Minibinder design against a Chloroflexota flavodoxin-like domain-containing protein

The target was a flavodoxin-like domain-containing protein from Chloroflexota, possibly just one domain of it.

Target sequence: MKKVLVTYITHSGTTRDVAEAIAEEISKTGFEAQVFELAEVKSTNDFDAVVIGAPMIIGWHRSALNYLNTHKADLASKPMALFLTAMSLTESPSPEMQGVDLHIDQKLITPPQKPGRFSFKESFTTLKHYLAPVLKAAPTSLKALAFFGGRLDIYRLKWFDALFVMLVVGAKPGEKRNWPDIRAWGASLPALLKLDEK

Starting binder sequence: GEEEIEESIEERKEEVLELLEEEDVTPEEVLEVASNAFWDLYDEMREALESGELTEEEVIRGFARLVVMREAIMEAMYEKFGKN

Structure prediction before any mutation:
Amino acid sequence: MKKVLVTYITHSGTTRDVAEAIAEEISKTGFEAQVFELAEVKSTNDFDAVVIGAPMIIGWHRSALNYLNTHKADLASKPMALFLTAMSLTESPSPEMQGVDLHIDQKLITPPQKPGRFSFKESFTTLKHYLAPVLKAAPTSLKALAFFGGRLDIYRLKWFDALFVMLVVGAKPGEKRNWPDIRAWGASLPALLKLDEK
Amino acid sequence: GEEEIEESIEERKEEVLELLEEEDVTPEEVLEVASNAFWDLYDEMREALESGELTEEEVIRGFARLVVMREAIMEAMYEKFGKN
């Protein structure tokens, strides 16, 4: 039985909950899935595939990008997928995906608030801005990438983080997780990662 | 006040425009550099707060300066690159 690592970075538990739901769906398809916070993962040698999730706040979480860069050789030996939890995705053209399957929660997409002028937040929530650093850091074994809605709950954040997110980033509190969409992607991962192949 | 904030935004905007004229950059490259700079300052302020180098009030003022800088960057980008 092939084993899947589902690992995540989280500030408030939002991305952890998504990772757990994905692992549950992988397990329902007959594969073993184990969930760990990314900081606990020193090696992926015991796993046949890797799924990494992190929040998107003016860029995908830098610890996730650093992990990809420092473990690129290890990750390149097995199929992998990435997911992002974000509060918004501004309608914008997709960059070249280089053969990576791209899933977008359609409920996350919004047009710019003002015609012809992006706000600060909108400038950092386009597909190009989100994806360019991720695709640059990702190993060639990346097979799938998903954009999901996240959650911003200021009562789950330390004051420093809440203030930064609300004042500097300009994000609004809310719940954007589309659980049917998240679980459907999780169920599709064994096929996308080709876990039933030799 | 609001007048002081607008003057500070204008001063930072001119500094950003000078940098943009010195470099042959795309809008995407500017946003990437800005993203990294904001996170570097976030990390620096977090560490300084935890070590006692900065007070809570000083952190709040630091975030206010970041808001000024974000507005300056957006105004400079709009002027140099036009509409999105």
């Amino acid at each position: 039985m092939k084993k899947v690592l589902v690992t995540y970075i989280t500030h408030s538990g939002t991305t952890r909950d998504v990772a757990e739901a994905i692992a549950e769906e992988i397990s329902k398809t007959g594969f073993e899935a184990q969930v760990f916070e990314l900081a606990e993962v020193k090696s992926t040698n015991d796993f046949d595939a890797v799924v990494i999730g992190a929040p998107m706040i003016i860029g995908w979480h830098r610890s996730a990008l650093n992990y990809l860069n420092t473990h690129k050789a290890d990750l390149a030996s097995k199929p992998m997928a990435l997911f992002l939890t974000a509060m918004s995705l501004t309608e914008s053209p997709s960059p070249e995906m280089q053969g990576v399957d791209l899933h977008i929660d359609q409920k996350l997409i919004t047009p710019p608030q003002k015609p012809g002028r992006f706000s600060f937040k909108e400038s950092f929530t386009t597909l190009k801005h989100y994806l360019a650093p991720v695709l640059k850091a990702a190993p060639t074994s990346l097979k799938a990438l998903a954009f999901f809605g996240g959650r911003l709950d200021i009562y789950r954040l330390k004051w420093f983080d809440a203030l930064f997110v609300m004042l500097v980033v300009g994000a609004k509190p809310g719940e954007k997780r589309n659980w049917p969409d998240i679980r459907a992607w999780g169920a599709s991962l064994p096929a996308l990662l080709k876990l039933d192949e030799k | 006040g609001e007048e002081e904030i607008e003057e500070s935004i204008e001063e930072r905007k001119e500094e950003v425009l000078e940098l943009l004229e010195e470099e042959d950059v795309t809008p995407e490259e500017v946003l990437e550099v800005a993203s990294n700079a904001f996170w570097d300052l976030y990390d620096e302020m977090r560490e300084a707060l935890e070590s006692g180098e900065l007070t809570e009030e000083e952190v709040i003022r630091g975030f206010a300066r970041l808001v000024v800088m974000r507005e300056a960057i957006m105004e400079a980008m709009y002027e140099k690159f036009g509409k999105n």

All structures and binding outcomes described here were predicted by computation, and none was measured.

Round 1 put lysine in place of Glu28 and glutamine in place of Asp40, both on the binder's second helix, and leucine in place of Glu56 on its third. Computed binding went down sharply from the starting design, which remained the baseline. Glu28 and Asp40 had formed salt bridges with the target's Lys128 and Arg62, while Glu56 had rested against its Trp159. Removing acids that faced basic residues probably hurt, but the variant could not be placed reliably on the target, and no swap could be singled out.

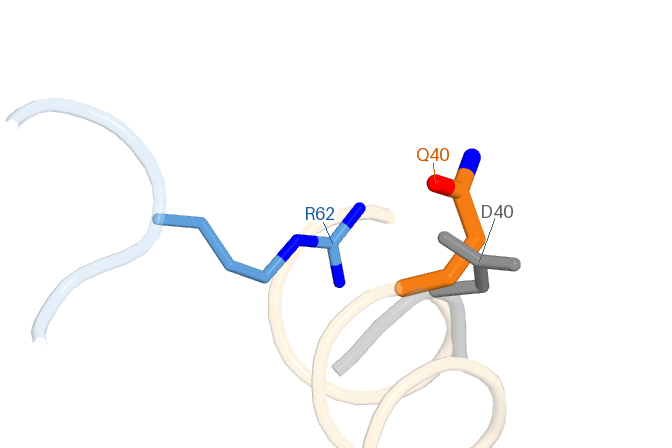
Glutamine in place of Asp40 near the target's Arg62, overlaid on the earlier pose, with the old side chain gray, the new one orange and target residues blue. The close-ups each come from a single predicted structure, whose polar contacts are dashed; the text counts only contacts that most of the models share.

Round 2 tried lysine in place of Glu32 and arginine in place of Leu49, on the second helix, again with leucine in place of Glu56. This variant was expected to be a much weaker binder and was dropped. Glu32 had only grazed the target's His129, and the other two residues had lain against its Trp159. The added positive charge may have been unwelcome on a surface bearing several lysines and arginines, though no dependable pose emerged to show it.

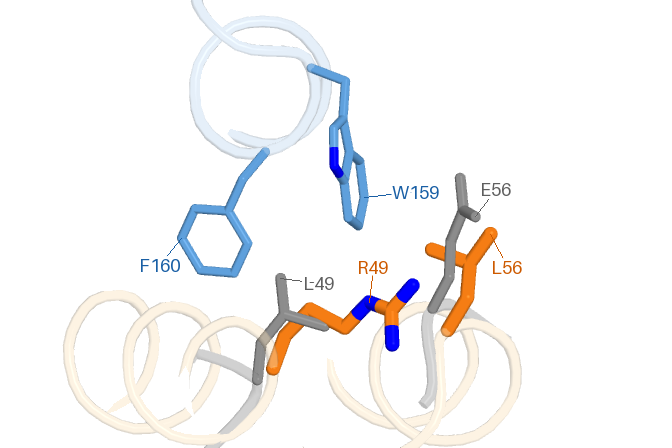
Arginine in place of Leu49 and leucine in place of Glu56, overlaid on the earlier pose beside the target's Trp159 and Phe160.

Round 3 made a single swap on the second helix, leucine in place of Ala34. Computed binding went up by a wide margin, and this became the baseline. Alanine had scarcely reached the target's Phe124, whereas leucine sat against the ring. The larger nonpolar side chain probably filled a gap and buried more aromatic surface. Farther along the helix, the binder's Leu49 also gained contact with the target's Phe160.

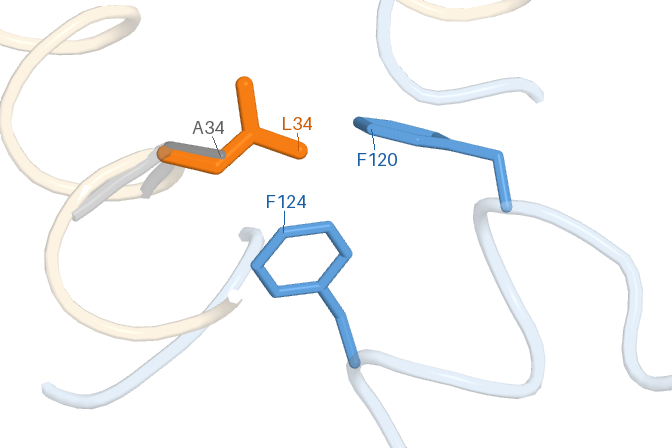
Leucine in place of Ala34, with the target's Phe120 and Phe124.

In round 4, histidine in place of Leu49 left computed binding about level, and the baseline stood. Histidine kept the contact with the target's Trp159 but lost the one with Phe160, which suggested that this second contact mattered little.

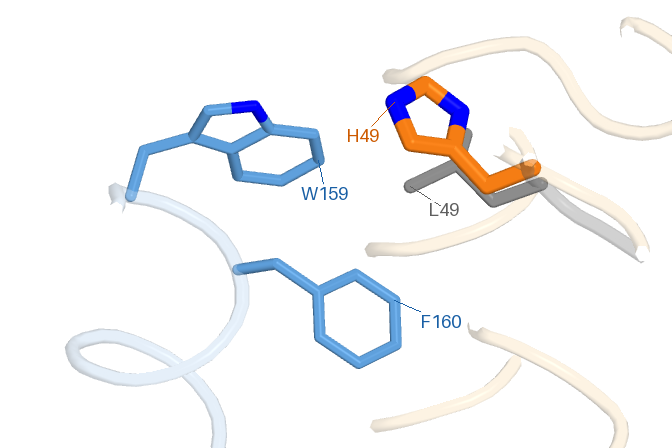
Histidine in place of Leu49, with the target's Trp159 and Phe160.

Round 5 combined arginine in place of Leu31 and lysine in place of Phe38, on the second helix, with phenylalanine in place of Tyr78 on the third. The result was expected to be a far weaker binder and was set aside. Leu31 had touched the target's Ser123 and Phe124, Phe38 its Ile58, Phe120 and Val168, and Tyr78 its Arg117. Burying two charges against mostly nonpolar surface was a likely cause, but the variant's position on the target was too uncertain to confirm it.

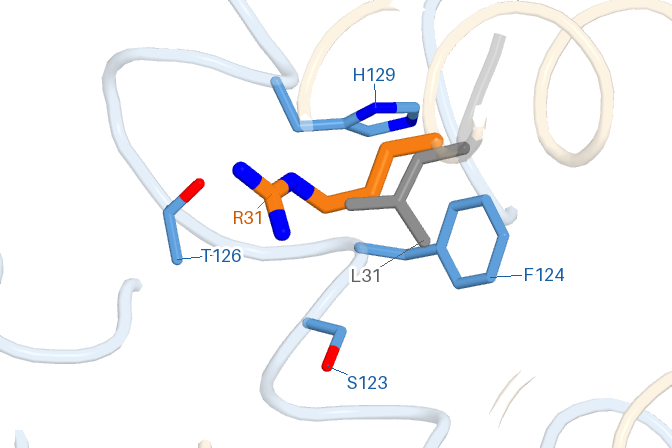
Arginine in place of Leu31, overlaid on the earlier pose near the target's Ser123, Phe124, Thr126 and His129.

Round 6 put methionine in place of Leu49. Computed binding hardly moved, so leucine stayed. Methionine reached both Trp159 and Phe160 on the target, as leucine had, and one flexible nonpolar chain seemed to serve as well as the other.

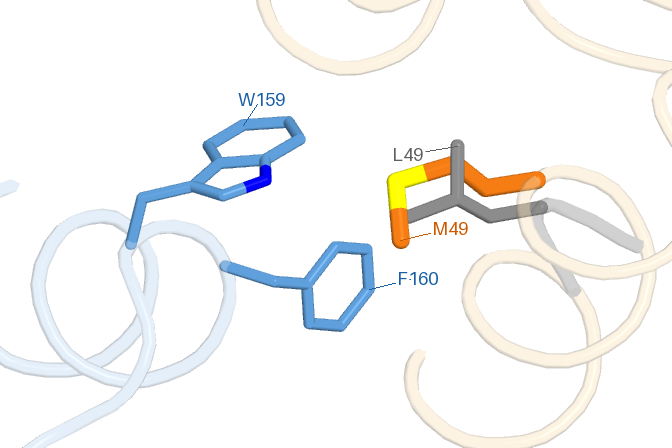
Methionine in place of Leu49, with the target's Trp159 and Phe160.

Round 7 introduced tyrosine in place of Phe38 and tryptophan in place of Tyr42, on the second helix, plus alanine in place of Met74 on the third. Computed binding went down steeply, and the baseline held. Tyr42 had lain against the target's Phe160 and Phe164 while hydrogen bonding to Asp161, and Met74 had covered part of its Phe120. Tryptophan may have fitted poorly, the new hydroxyl at 38 may have lacked a partner, or alanine may have left a hole. With no trustworthy pose, these explanations could not be separated.

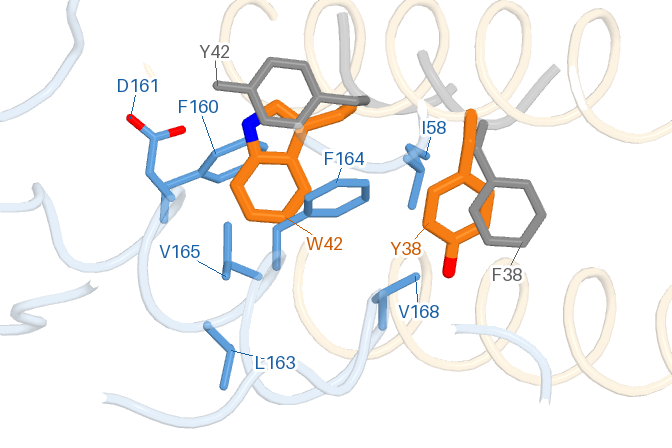
Tryptophan in place of Tyr42 and tyrosine in place of Phe38, overlaid on the earlier pose near target residues including Ile58, Phe160, Asp161, Phe164 and Val168.

Round 8 tested arginine in place of Glu28 on its own. It was expected to be a much weaker binder and was not kept. Arginine still touched the target's Lys128, but the salt bridge was gone, as was a contact between the binder's Lys83 and the target's Gly116. Trading attraction for like charges probably explained the drop, and would also fit the lysine tried here in round 1.

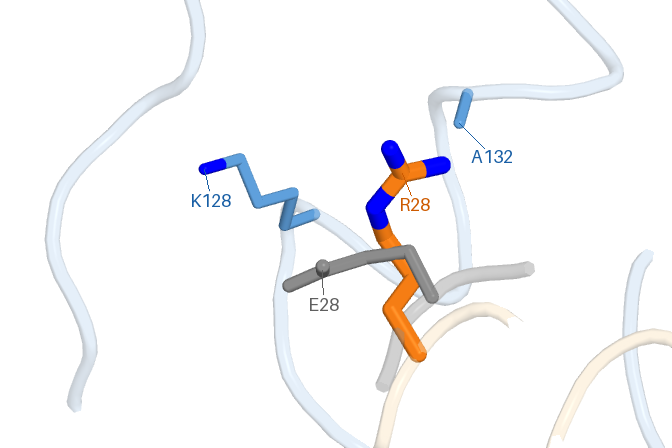
Arginine in place of Glu28, with the target's Lys128 and Ala132.

Round 9 brought valine in place of Leu31, alanine in place of Leu49 and, on the third helix, tyrosine in place of Arg70. Computed binding went down a long way, leaving the baseline unchanged. The shorter valine no longer held the target's Ser123 and Phe124, although alanine kept its contacts with Trp159 and Phe160. Tyrosine lay against the target's Phe120 and Phe124 but lost arginine's hydrogen bonds to the backbone of Leu167 and Val168. The binder's Phe38, Leu66 and Val67 also lost contacts, while its Ile60 gained one, suggesting that the interface had shifted.

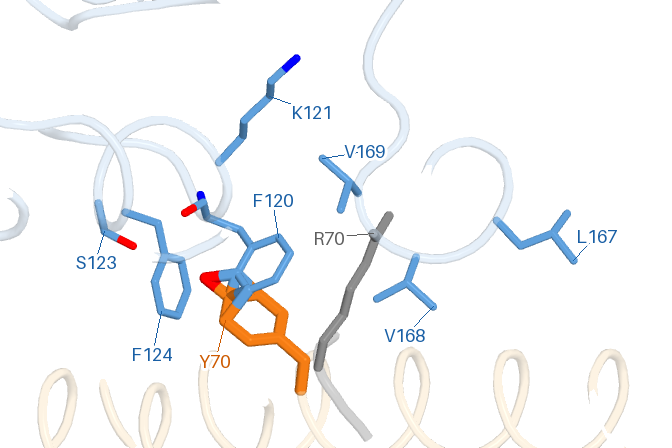
Tyrosine in place of Arg70, among target residues including Phe120, Phe124, Leu167 and Val168.

Round 10 changed all three helices, with histidine in place of Arg12, leucine in place of Phe38 and aspartate in place of Glu71. This design was expected to be a stronger binder, and it became the baseline with all three swaps. Positions 12 and 71 made no lasting contact with the target before or after. Leucine kept the target's Ile58 and Phe120 but gave up Val168, and the binder's Lys83 left the target's Gly116. A smaller nonpolar residue may have fitted more comfortably, but the contacts did not explain the gain, and no swap could take sole credit.

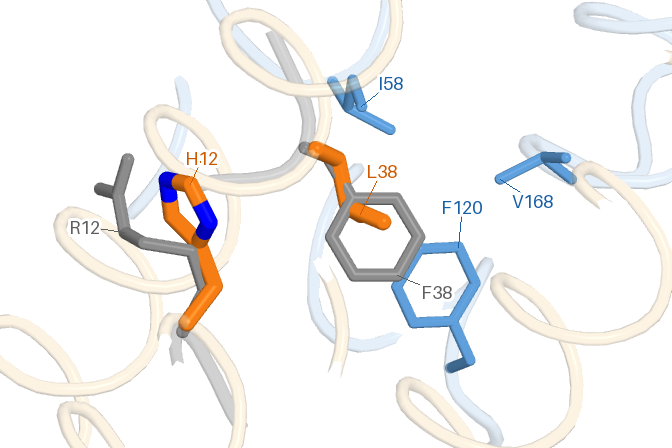
Leucine in place of Phe38 and histidine in place of Arg12, with the target's Ile58, Phe120 and Val168.

With histidine in place of Met74 in round 11, computed binding stayed about the same, and methionine was retained. Histidine kept the target's Phe120, added its Ser119 and hydrogen bonded to its Ser123. Meanwhile the binder's Ser35 and Leu38 lost touch with the target's Phe124 and Phe120, respectively, so gains and losses may have cancelled.

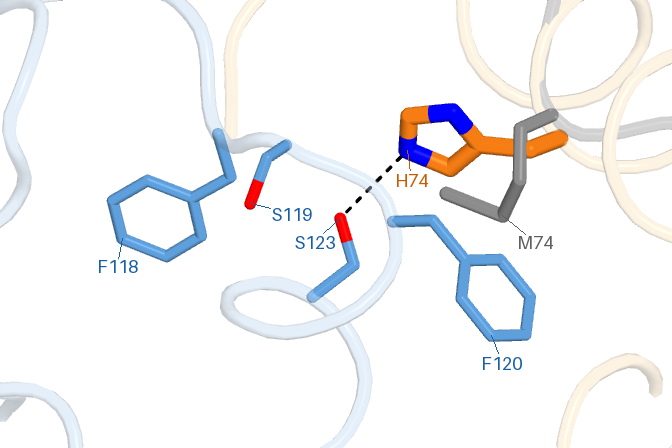
Histidine in place of Met74, with the target's Phe118, Ser119, Phe120 and Ser123.

Round 12 put glutamate in place of Arg46 on the second helix. Computed binding was essentially unchanged, and the swap was not adopted. Arginine had formed a salt bridge with the target's Asp161 while sitting near its positive Lys158. Glutamate instead sat near the like charge of Asp161, and both leaned on the target's Phe160. Either charge met an unfavorable neighbor, which may be why neither came out ahead.

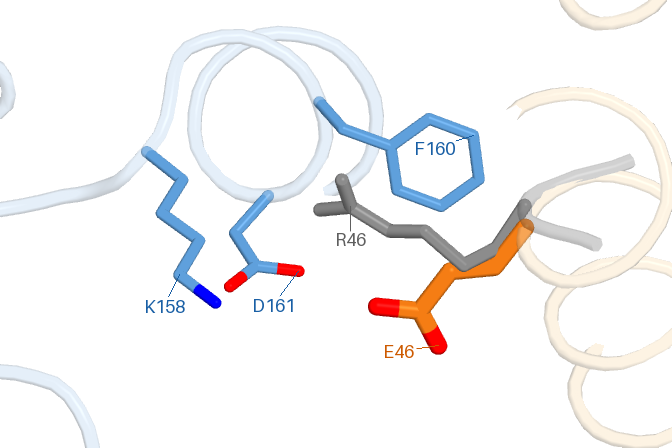
Glutamate in place of Arg46, with the target's Lys158, Phe160 and Asp161.

Round 13 used isoleucine in place of Leu34, leucine in place of Arg70 and asparagine in place of Tyr78. The variant was expected to bind about as well as the baseline, which stayed. Isoleucine reached the target's Phe120 as well as Phe124. Leucine at 70 lost the backbone hydrogen bonds, and asparagine lost the target's Arg117, as did the binder's Glu75. New contacts, from the binder's Ser35 to the target's His129 and from its Met77 to Phe120, may have helped compensate. Arg70's hydrogen bonds thus appeared dispensable, at least in this combination.

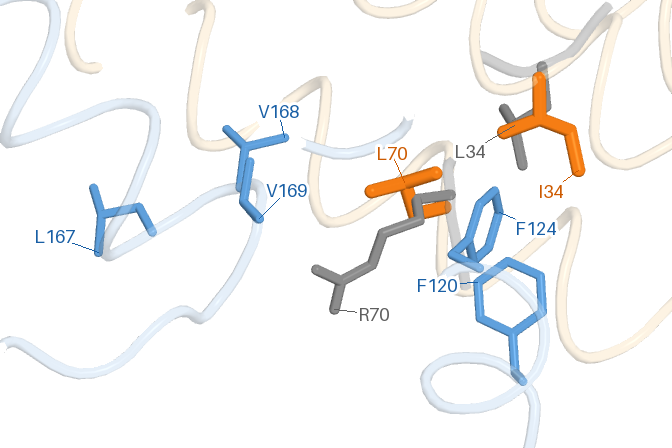
Leucine in place of Arg70 and isoleucine in place of Leu34, with the target's Phe120, Phe124, Leu167, Val168 and Val169.

Round 14 tried phenylalanine in place of Leu31 with two third-helix swaps, tyrosine in place of Val67 and histidine in place of Tyr78. Computed binding went down, and the baseline was kept. Phenylalanine added contacts with the target's Phe118 and His129, and histidine hydrogen bonded to its Arg117 and the backbone of Phe118. Tyrosine kept the target's Leu167 but lost Val168, and the binder's Ser35 came away from the target's Phe124. The bulkier rings at 31 and 67 may have disturbed the fit, though the contacts gave no clear cause.

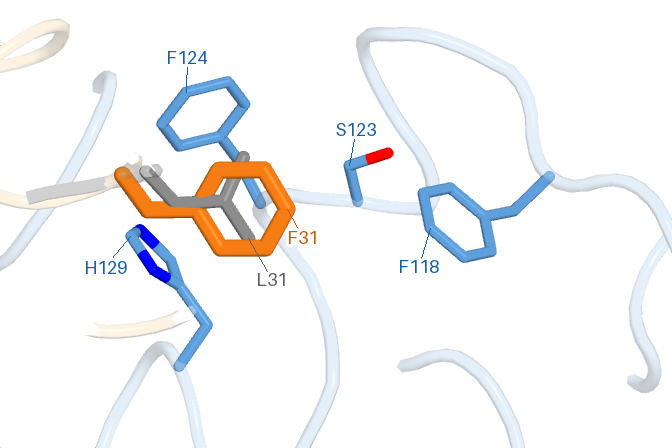
Phenylalanine in place of Leu31, with the target's Phe118, Ser123, Phe124 and His129.

Round 15 paired lysine in place of Met45, on the second helix, with methionine in place of Arg70 and histidine in place of Met74. It was expected to be a far weaker binder and was discarded. Lysine still lay against the target's Phe160, now bringing a charge to that nonpolar patch. Methionine touched the target's Phe120 and Phe124 without arginine's hydrogen bonds, histidine touched only Phe120, and the binder's Glu28 lost its salt bridge. Since histidine at 74 had been tolerated alone, the other swaps or the combination were the likelier cause.

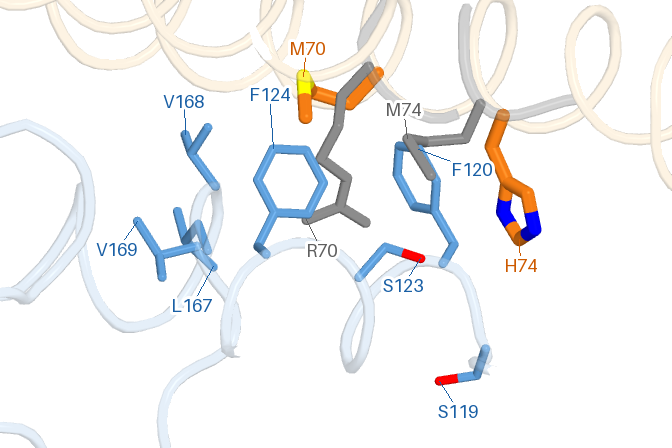
Methionine in place of Arg70 and histidine in place of Met74, among target residues including Phe120, Phe124, Leu167 and Val168.

The best design overall came from round 10 and carried His12, Leu34, Leu38 and Asp71. It had a confidently modelled interface and was expected to be a much stronger binder than the start.

Final binder sequence: GEEEIEESIEEHKEEVLELLEEEDVTPEEVLEVLSNALWDLYDEMREALESGELTEEEVIRGFARLVVMRDAIMEAMYEKFGKN

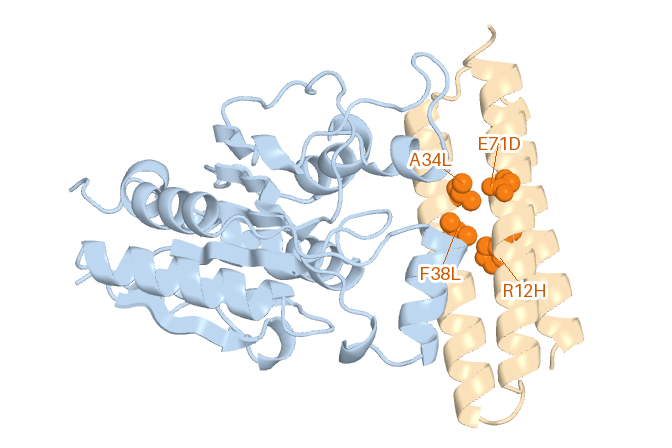
The final complex, with the target pale blue, the binder pale orange and the side chains that differ from the start as orange spheres.

The predictions favored nonpolar coverage of the target's aromatic surface by the binder's second and third helices. The clearest gain came from leucine at 34, against the target's Phe124, with Leu31 and Leu38 nearby and Met74 on the target's Phe120. The binder's Trp39, Tyr42, Met45, Val59, Phe63, Leu66 and Val67 covered the region formed by the target's Ile58, Trp159, Phe160, Phe164, Leu167 and Val168, though none was tested alone. Among the charged positions, the predictions favored an acid at 28 facing the target's Lys128, and the best design kept Asp40 and Asp43 opposite its Arg62. Arg70 bonded to the target's backbone but was replaceable in one combination, and positions 46, 49 and 74 each tolerated substitution.

The predictions argued most directly against a positive charge at binder position 28. On the less certain evidence of combined swaps, they also disfavored charges at 31, 38 and 45, a smaller or larger residue than leucine at 31, and bulkier rings at 38, 42 and 67. Extra contacts alone did not reliably raise computed binding.